# Shaping a nanobody against a DUF2197 protein

A surface built from β-strands and loops poses a mixed chemical problem. Charged, polar and greasy groups lie close together, and a binder must replace the water it strips from each with a suitable partner. The target here is a DUF2197 domain-containing protein from Eubacterium. Every structure and effect on binding below comes from a computer model's assessment, not from measurement.

Target sequence: MKKMNSKGKYEIFCHKCGKKMQMTNGIVTEGIIRLQGKWGYFSNKDLQMHTMDLCEECYDSITTLFKYPVDVTEYISVEDDYYTLEQV

Starting nanobody: QVQLQESGGGLVQAGGSLRLSCAASGRTISNYDLGWYRQAPGKERELVATIDINGKTDYADSVRGRFTIARDNAKNTVYLQMNSLNPEDTAVYYCNALDVPRLSLSDDVYWGQGTQVTVSS

The two are predicted to dock like this:
Amino acid sequence: MKKMNSKGKYEIFCHKCGKKMQMTNGIVTEGIIRLQGKWGYFSNKDLQMHTMDLCEECYDSITTLFKYPVDVTEYISVEDDYYTLEQV
Amino acid sequence: QVQLQESGGGLVQAGGSLRLSCAASGRTISNYDLGWYRQAPGKERELVATIDINGKTDYADSVRGRFTIARDNAKNTVYLQMNSLNPEDTAVYYCNALDVPRLSLSDDVYWGQGTQVTVSS
């Protein structure tokens, strides 16, 4: 959950447990996953895009309950995913 | 991505009114949470008002009932109507935009350059 605080600082919270994610220079410095999905024509949520942020503990608590394990593939890390502008 | 340009600041007498505008370019504001912040000399930046993507508003207690935030997605602009101004409202006013649907876990916020508001007694 992305939010600006009352002092104009950018913050990210886990949607499930509400944990405020650790950040250094505008970058999250602990395990987090951002999930986004678009609902399609056959859904009651058609034309909606849902976004959620989960800390690693909350992600594991959900995905360990899955009937089928999540699919895991390797990707090449791009430095720009962790780069941000310094906040005032 | 998005550039923000504030306007409408200036010198006003106490009890007067002013309307700030923040024009966005580069992207539409429809997917952005928008806000107004202010910073007086020697003070920390503070929240003034917010308006989310659904049009829900919130205000700092110091401005509630005197200030009104509004968004016009068709004009790609956010406004701050300021009524019953007092010298304590003197500050540089900044608009911001938070990119709600962006997948990045880095800084998704954009700021304007600020506009000076000076309230004389």

Numbering runs sequentially along each chain, not by an antibody scheme. All replacements are in the nanobody. The starting design, which the model cannot place reliably on the target, serves as the current lead until a variant surpasses it.

## The flanks and middle of CDR3

Problem: What do Ser106→Asn, Asp108→Leu and Val109→Gln do together?

Solution: Predicted binding is weaker. Neither design has a dependable pose, so contacts cannot explain the difference.

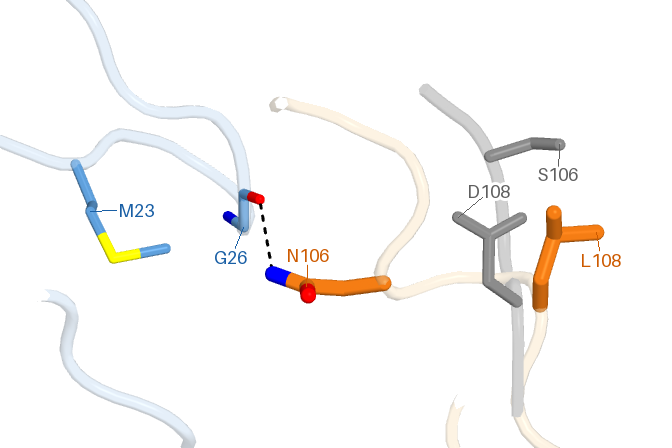
Asp108→Leu and Ser106→Asn with target Met23 and Gly26, the old binder overlaid on the new pose (old side chains gray, new ones orange, target residues blue). These views use one predicted model apiece and draw its polar contacts as dashes; the description keeps to bonds found in a majority of the models.

Problem: How does the combination of Asn96→Lys, Asp99→Leu and Pro101→Ser fare?

Solution: It is predicted to be deleterious. The pose stays uncertain, and no single replacement can be blamed.

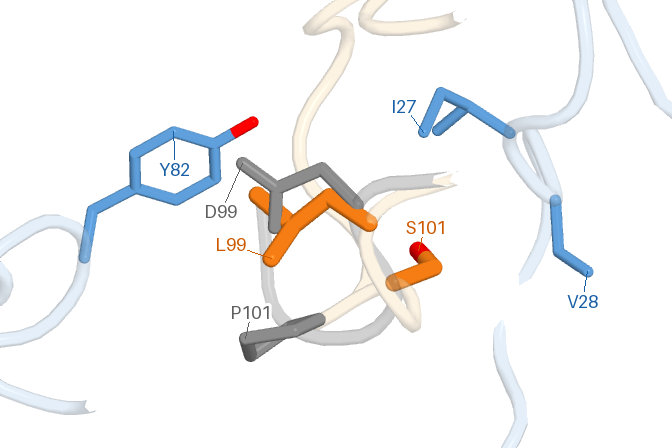
Pro101→Ser and Asp99→Leu with target Ile27, Val28 and Tyr82, the old binder overlaid on the new pose.

Problem: What about Asn96→Ser alone?

Solution: It is predicted to be neutral. Exchanging one small polar residue for another leaves the placement unresolved, and the starting design remains the current lead.

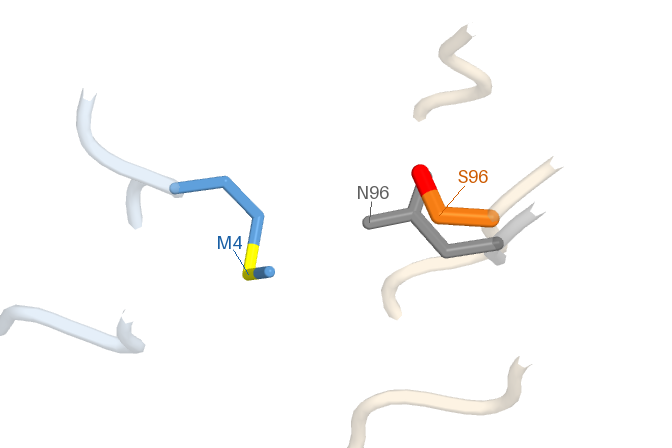
Asn96→Ser with target Met4.

Problem: What follows from Pro101→Val?

Solution: There is a predicted gain, and this variant becomes the current lead. A defined pose emerges, with the Val101 backbone hydrogen-bonded to target Gln36. Valine restores the amide hydrogen that proline lacks and favors extended backbone, which may help CDR3 lie against the target's strands. The earlier serine also restored that hydrogen, but came with other replacements.

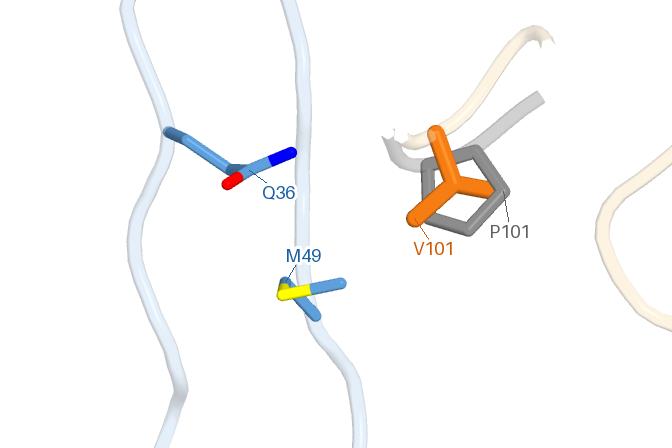
Pro101→Val with target Gln36 and Met49.

## CDR3 along the target's strands

Problem: What is the effect of Arg102→Asp?

Solution: Predicted binding weakens. The backbone hydrogen bond to target Arg34 survives, but neighboring binder Leu103 stops resting against that arginine. The short acidic side chain may shift the loop.

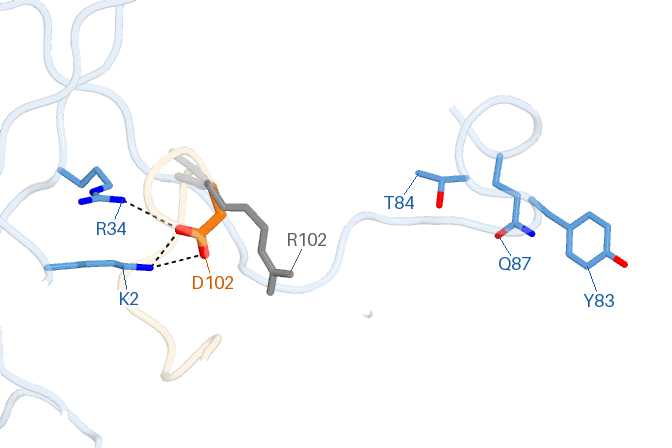
Arg102→Asp with target Lys2, Arg34 and Tyr83.

Problem: How does the loop respond to Ser104→Arg?

Solution: The result is a predicted loss. Ser104 makes a backbone hydrogen bond to target Lys2, whereas the variant has no reliable pose. A much larger side chain may be hard to accommodate here.

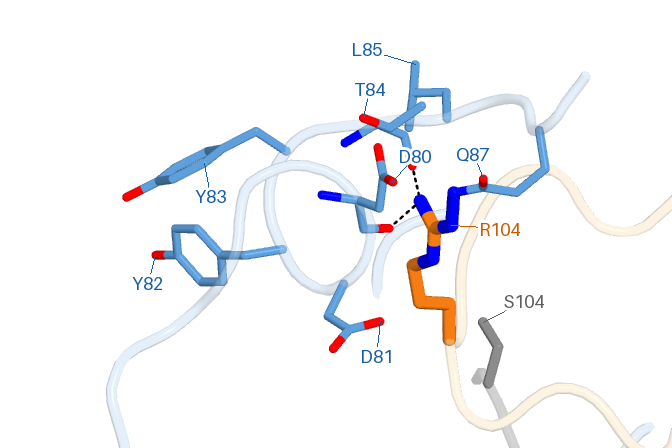
Ser104→Arg with target Asp80, Asp81, Tyr82 and Tyr83.

Problem: What does Val109→Glu do?

Solution: Predicted binding is far weaker. Val109 lies against target Met4, and with glutamate the pose becomes uncertain. Pressing a carboxylate against methionine would probably cost hydration and return little.

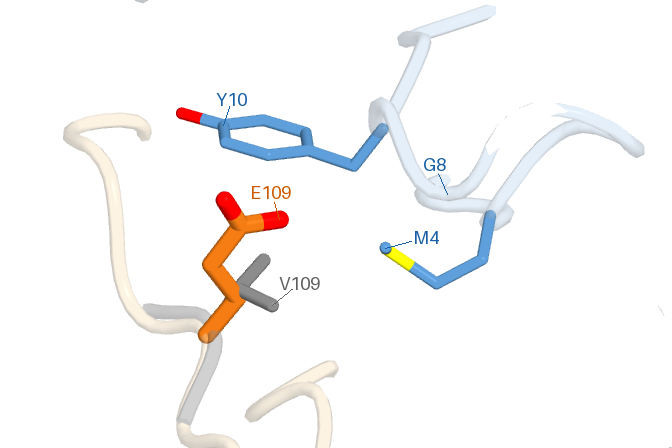
Val109→Glu with target Met4, Gly8 and Tyr10.

Problem: How does Arg102→Thr compare with the current lead?

Solution: It is predicted to be deleterious. As with aspartate, the backbone bond to target Arg34 persists while binder Leu103 loses its packing there. Threonine is uncharged, so the shared cause may be the removal of arginine's length or positive charge.

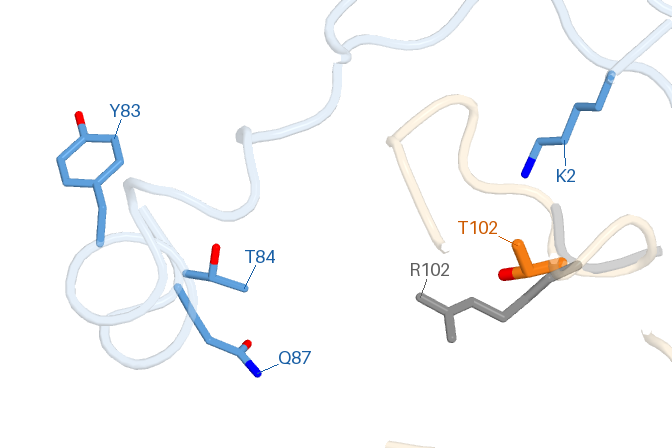
Arg102→Thr with target Lys2, Tyr83, Thr84 and Gln87.

Problem: What happens with Asp107→Tyr?

Solution: It brings a predicted loss. Asp107 sits against target Tyr10 and Gly26, and the variant no longer settles into a clear pose. The ring may be too bulky for this spot.

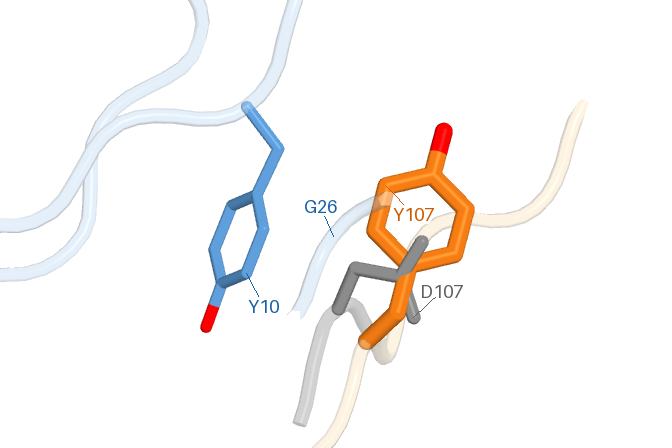
Asp107→Tyr with target Tyr10 and Gly26.

## Positions across CDR1 and CDR3

Problem: What comes of combining Arg27→Leu in CDR1 with Asn96→Ser and Val100→Phe?

Solution: The predicted loss is large. In the current lead, Arg27 touches target Val88, Asn96 grazes target Met4, and the Val100 backbone bonds to target Arg34. The variant cannot be placed reliably. Ser96 was neutral before, but in a design without a defined pose, so none of the three can be singled out.

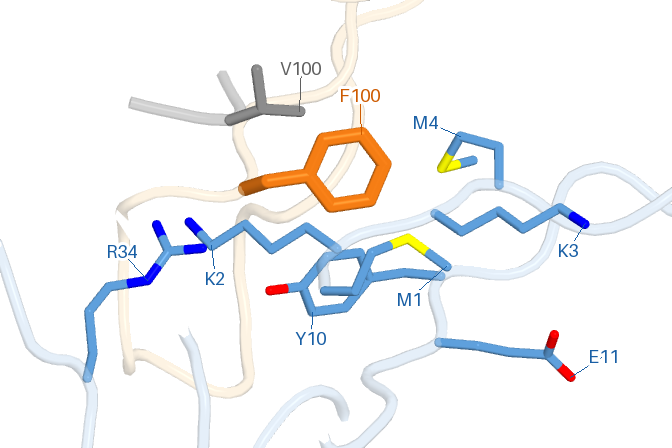
Val100→Phe with target Lys2, Met4, Tyr10 and Arg34, the variant overlaid on the earlier design's pose.

Problem: How do Leu98→Glu, Leu103→Met and Ser104→Trp perform together?

Solution: They are predicted to be strongly deleterious. Leu98 nestles among target Lys2, Lys3, Met4 and Tyr10, Leu103 covers target Arg34, Gln36 and Tyr83, and Ser104 bonds to target Lys2. The variant has no trustworthy pose. Buried charge at 98 and crowding at 104 are both plausible causes.

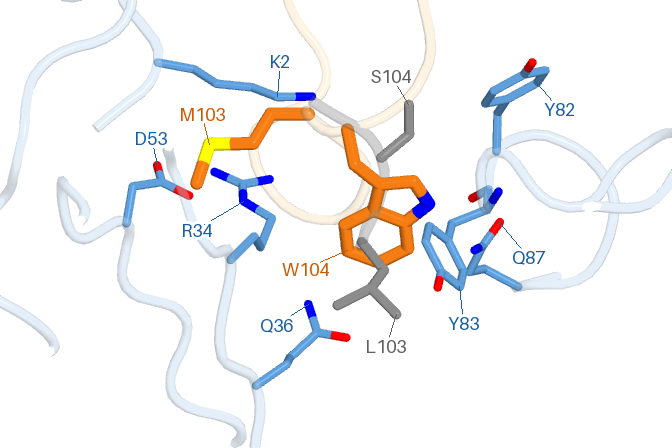
Ser104→Trp and Leu103→Met with target Lys2, Arg34, Gln36 and Tyr83, the variant overlaid on the earlier design's pose.

Problem: What does Ser104→Ile do by itself?

Solution: Predicted binding is much weaker. The defined pose disappears, and with it the backbone bond to target Lys2. Every larger residue tried here accompanies a loss, suggesting that serine's small size or its hydroxyl suits the loop's shape.

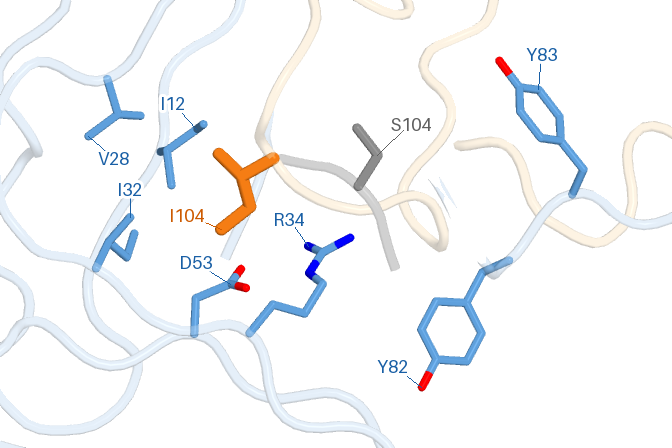
Ser104→Ile with target Ile12, Val28, Ile32 and Arg34.

Problem: What results from Arg27→Val and Asp33→Gly in CDR1, together with Ser106→Ala?

Solution: The set gives a predicted loss. Arg27's contact with target Val88 goes, as does Asp33's faint touch on target Lys2. The backbone at 106 switches its hydrogen bond from target Tyr10 to Lys2, while binder Leu103 and Asp107 lose their packing on target Arg34 and Gly26, respectively. CDR3 appears to shift, though the responsible replacement is unclear.

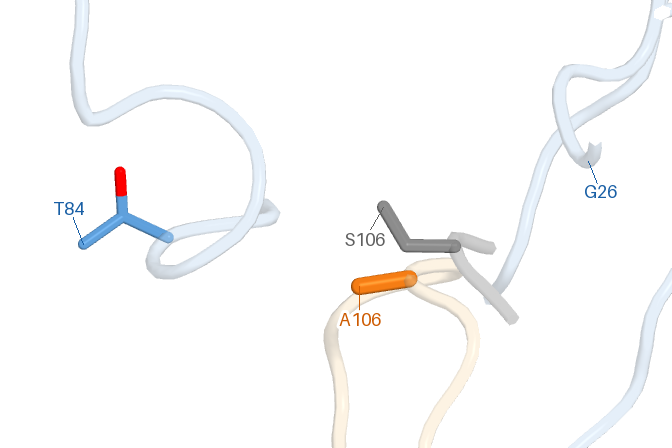
Ser106→Ala with target Gly26 and Thr84.

## CDR3 from position 102 to 108

Problem: What is the joint effect of Arg102→Lys, Leu103→Tyr and Leu105→Tyr?

Solution: A large predicted gain makes this variant the current lead. Lys102 keeps the backbone bond to target Arg34 and adds one to target Lys2. Tyr103 lies on Arg34, giving up leucine's contacts with target Gln36 and Tyr83.

Leu105 packed against target Ile12, Ile32 and Arg34. Tyr105 also reaches target Lys2, Val28 and Asp53, and hydrogen-bonds to Asp53 and the backbone of Ile33 and Arg34. Tyrosine plausibly suits this greasy pocket because its hydroxyl finds polar partners there.

Nearby, binder Asn96 gains packing on target Met4, and binder Asp108 engages target Lys2 and Tyr10. Positions 105 and 106 lose their backbone bonds to Tyr10, and Asp107 leaves target Tyr10 and Gly26. The gain belongs to the three replacements as a set.

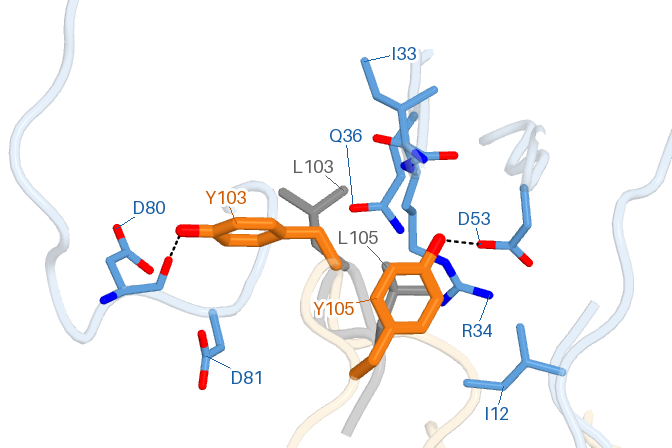
Leu105→Tyr and Leu103→Tyr with target Ile12, Ile33, Arg34, Gln36 and Asp53.

Problem: What does Tyr105→Pro do to the interface?

Solution: Predicted binding is far weaker. The pocket contacts and hydrogen bonds vanish, and proline only brushes target Tyr10, Gly26 and Ile27. Binder Asp108 and Val109 also lose packing on target Lys2 and Tyr10, respectively. Tyr105 looks like an anchor, although proline's rigid backbone may add to the damage.

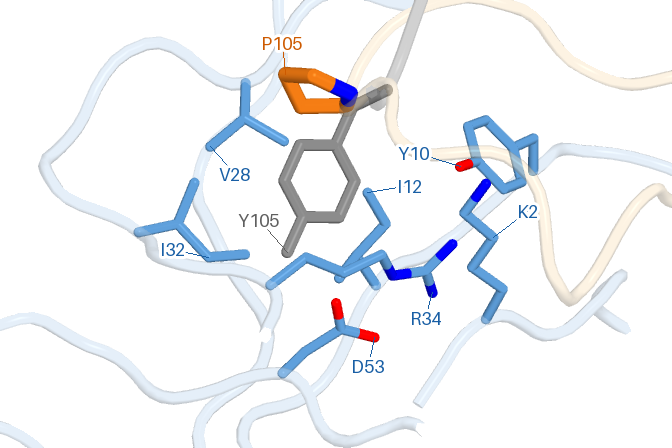
Tyr105→Pro with target Tyr10, Ile12, Ile32, Arg34 and Asp53.

Problem: How does Asp108→Val fare?

Solution: It is predicted to be beneficial, and the variant becomes the current lead. Asp108 touched target Lys2 and Tyr10, forming a salt bridge with the first and a hydrogen bond with the second. Valine keeps only the packing on Tyr10, while binder Tyr105 gains a backbone bond to that residue. The polar contacts may not have repaid the cost of dehydrating aspartate. Leucine here was part of a losing combination, but that was before any defined pose existed.

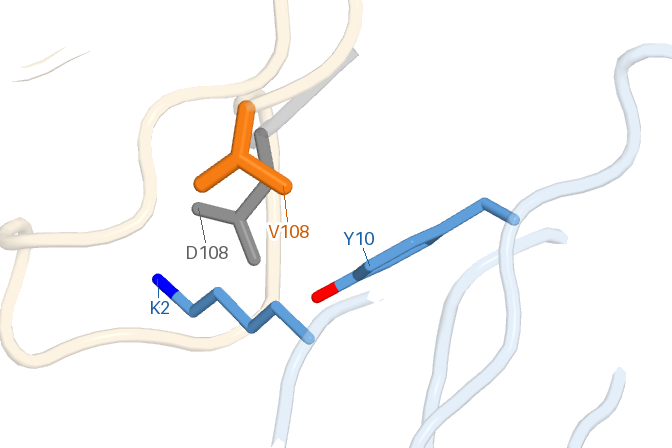
Asp108→Val with target Lys2 and Tyr10.

Problem: What changes with Ser106→Gln?

Solution: Predicted binding is essentially unchanged, so Ser106 stays. Serine skims target Gly26, and glutamine only adds a glancing contact with target Ile27, consistent with a position at the rim.

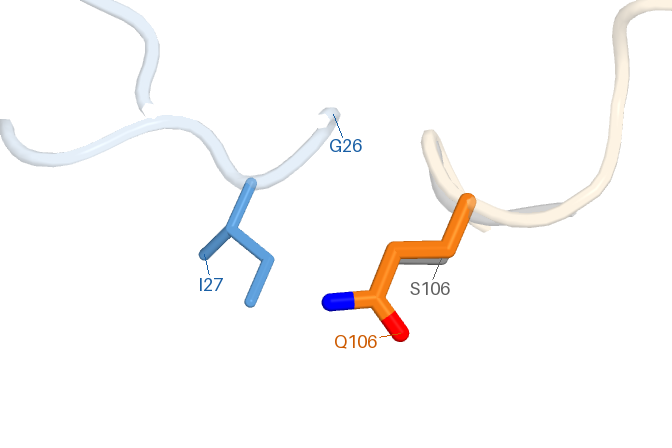
Ser106→Gln with target Gly26 and Ile27.

## The whole interface

The best design carries Pro101→Val, Arg102→Lys, Leu103→Tyr, Leu105→Tyr and Asp108→Val. Its predicted binding is far stronger than that of the start, and its modelled interface is well defined.

Final nanobody: QVQLQESGGGLVQAGGSLRLSCAASGRTISNYDLGWYRQAPGKERELVATIDINGKTDYADSVRGRFTIARDNAKNTVYLQMNSLNPEDTAVYYCNALDVVKYSYSDVVYWGQGTQVTVSS

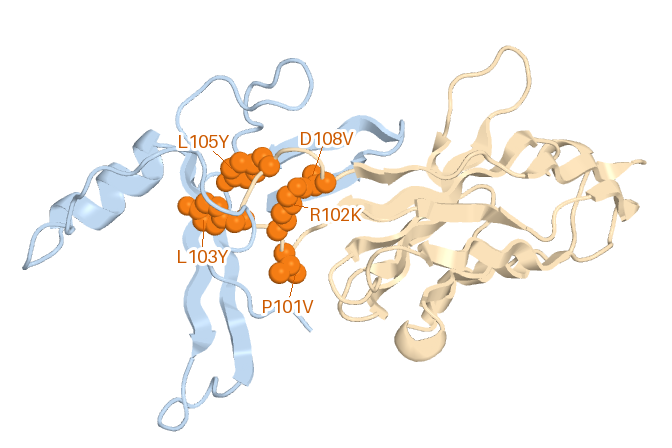
The final complex, with the target pale blue, the binder pale orange and side chains that differ from the start as orange spheres.

## What this target asks of a binder

The predictions favor a CDR3 whose backbone, from 99 to 105, hydrogen-bonds to target Lys2, Tyr10, Arg34 and Gln36. That stretch does best with valine rather than proline at 101, a long basic residue at 102 and serine at 104. Tyr103 covers target Arg34, while Tyr105 fills the pocket at target Ile12, Val28 and Ile32 and bonds to Asp53.

Nonpolar side chains at binder 98, 108 and 109 suit the patch around target Met4 and Tyr10, joined by framework Trp111. Framework Tyr37, Glu44 and Leu47 hold the target segment from Asn5 to Gly8, including a salt bridge from Glu44 to Lys7, although no variant tests these framework contacts.

The predictions disfavor larger residues at 104, proline at 105, tyrosine at 107, and aspartate or threonine at 102. Despite the target's nearby lysines, they also favor valine over an acidic side chain at both 108 and 109.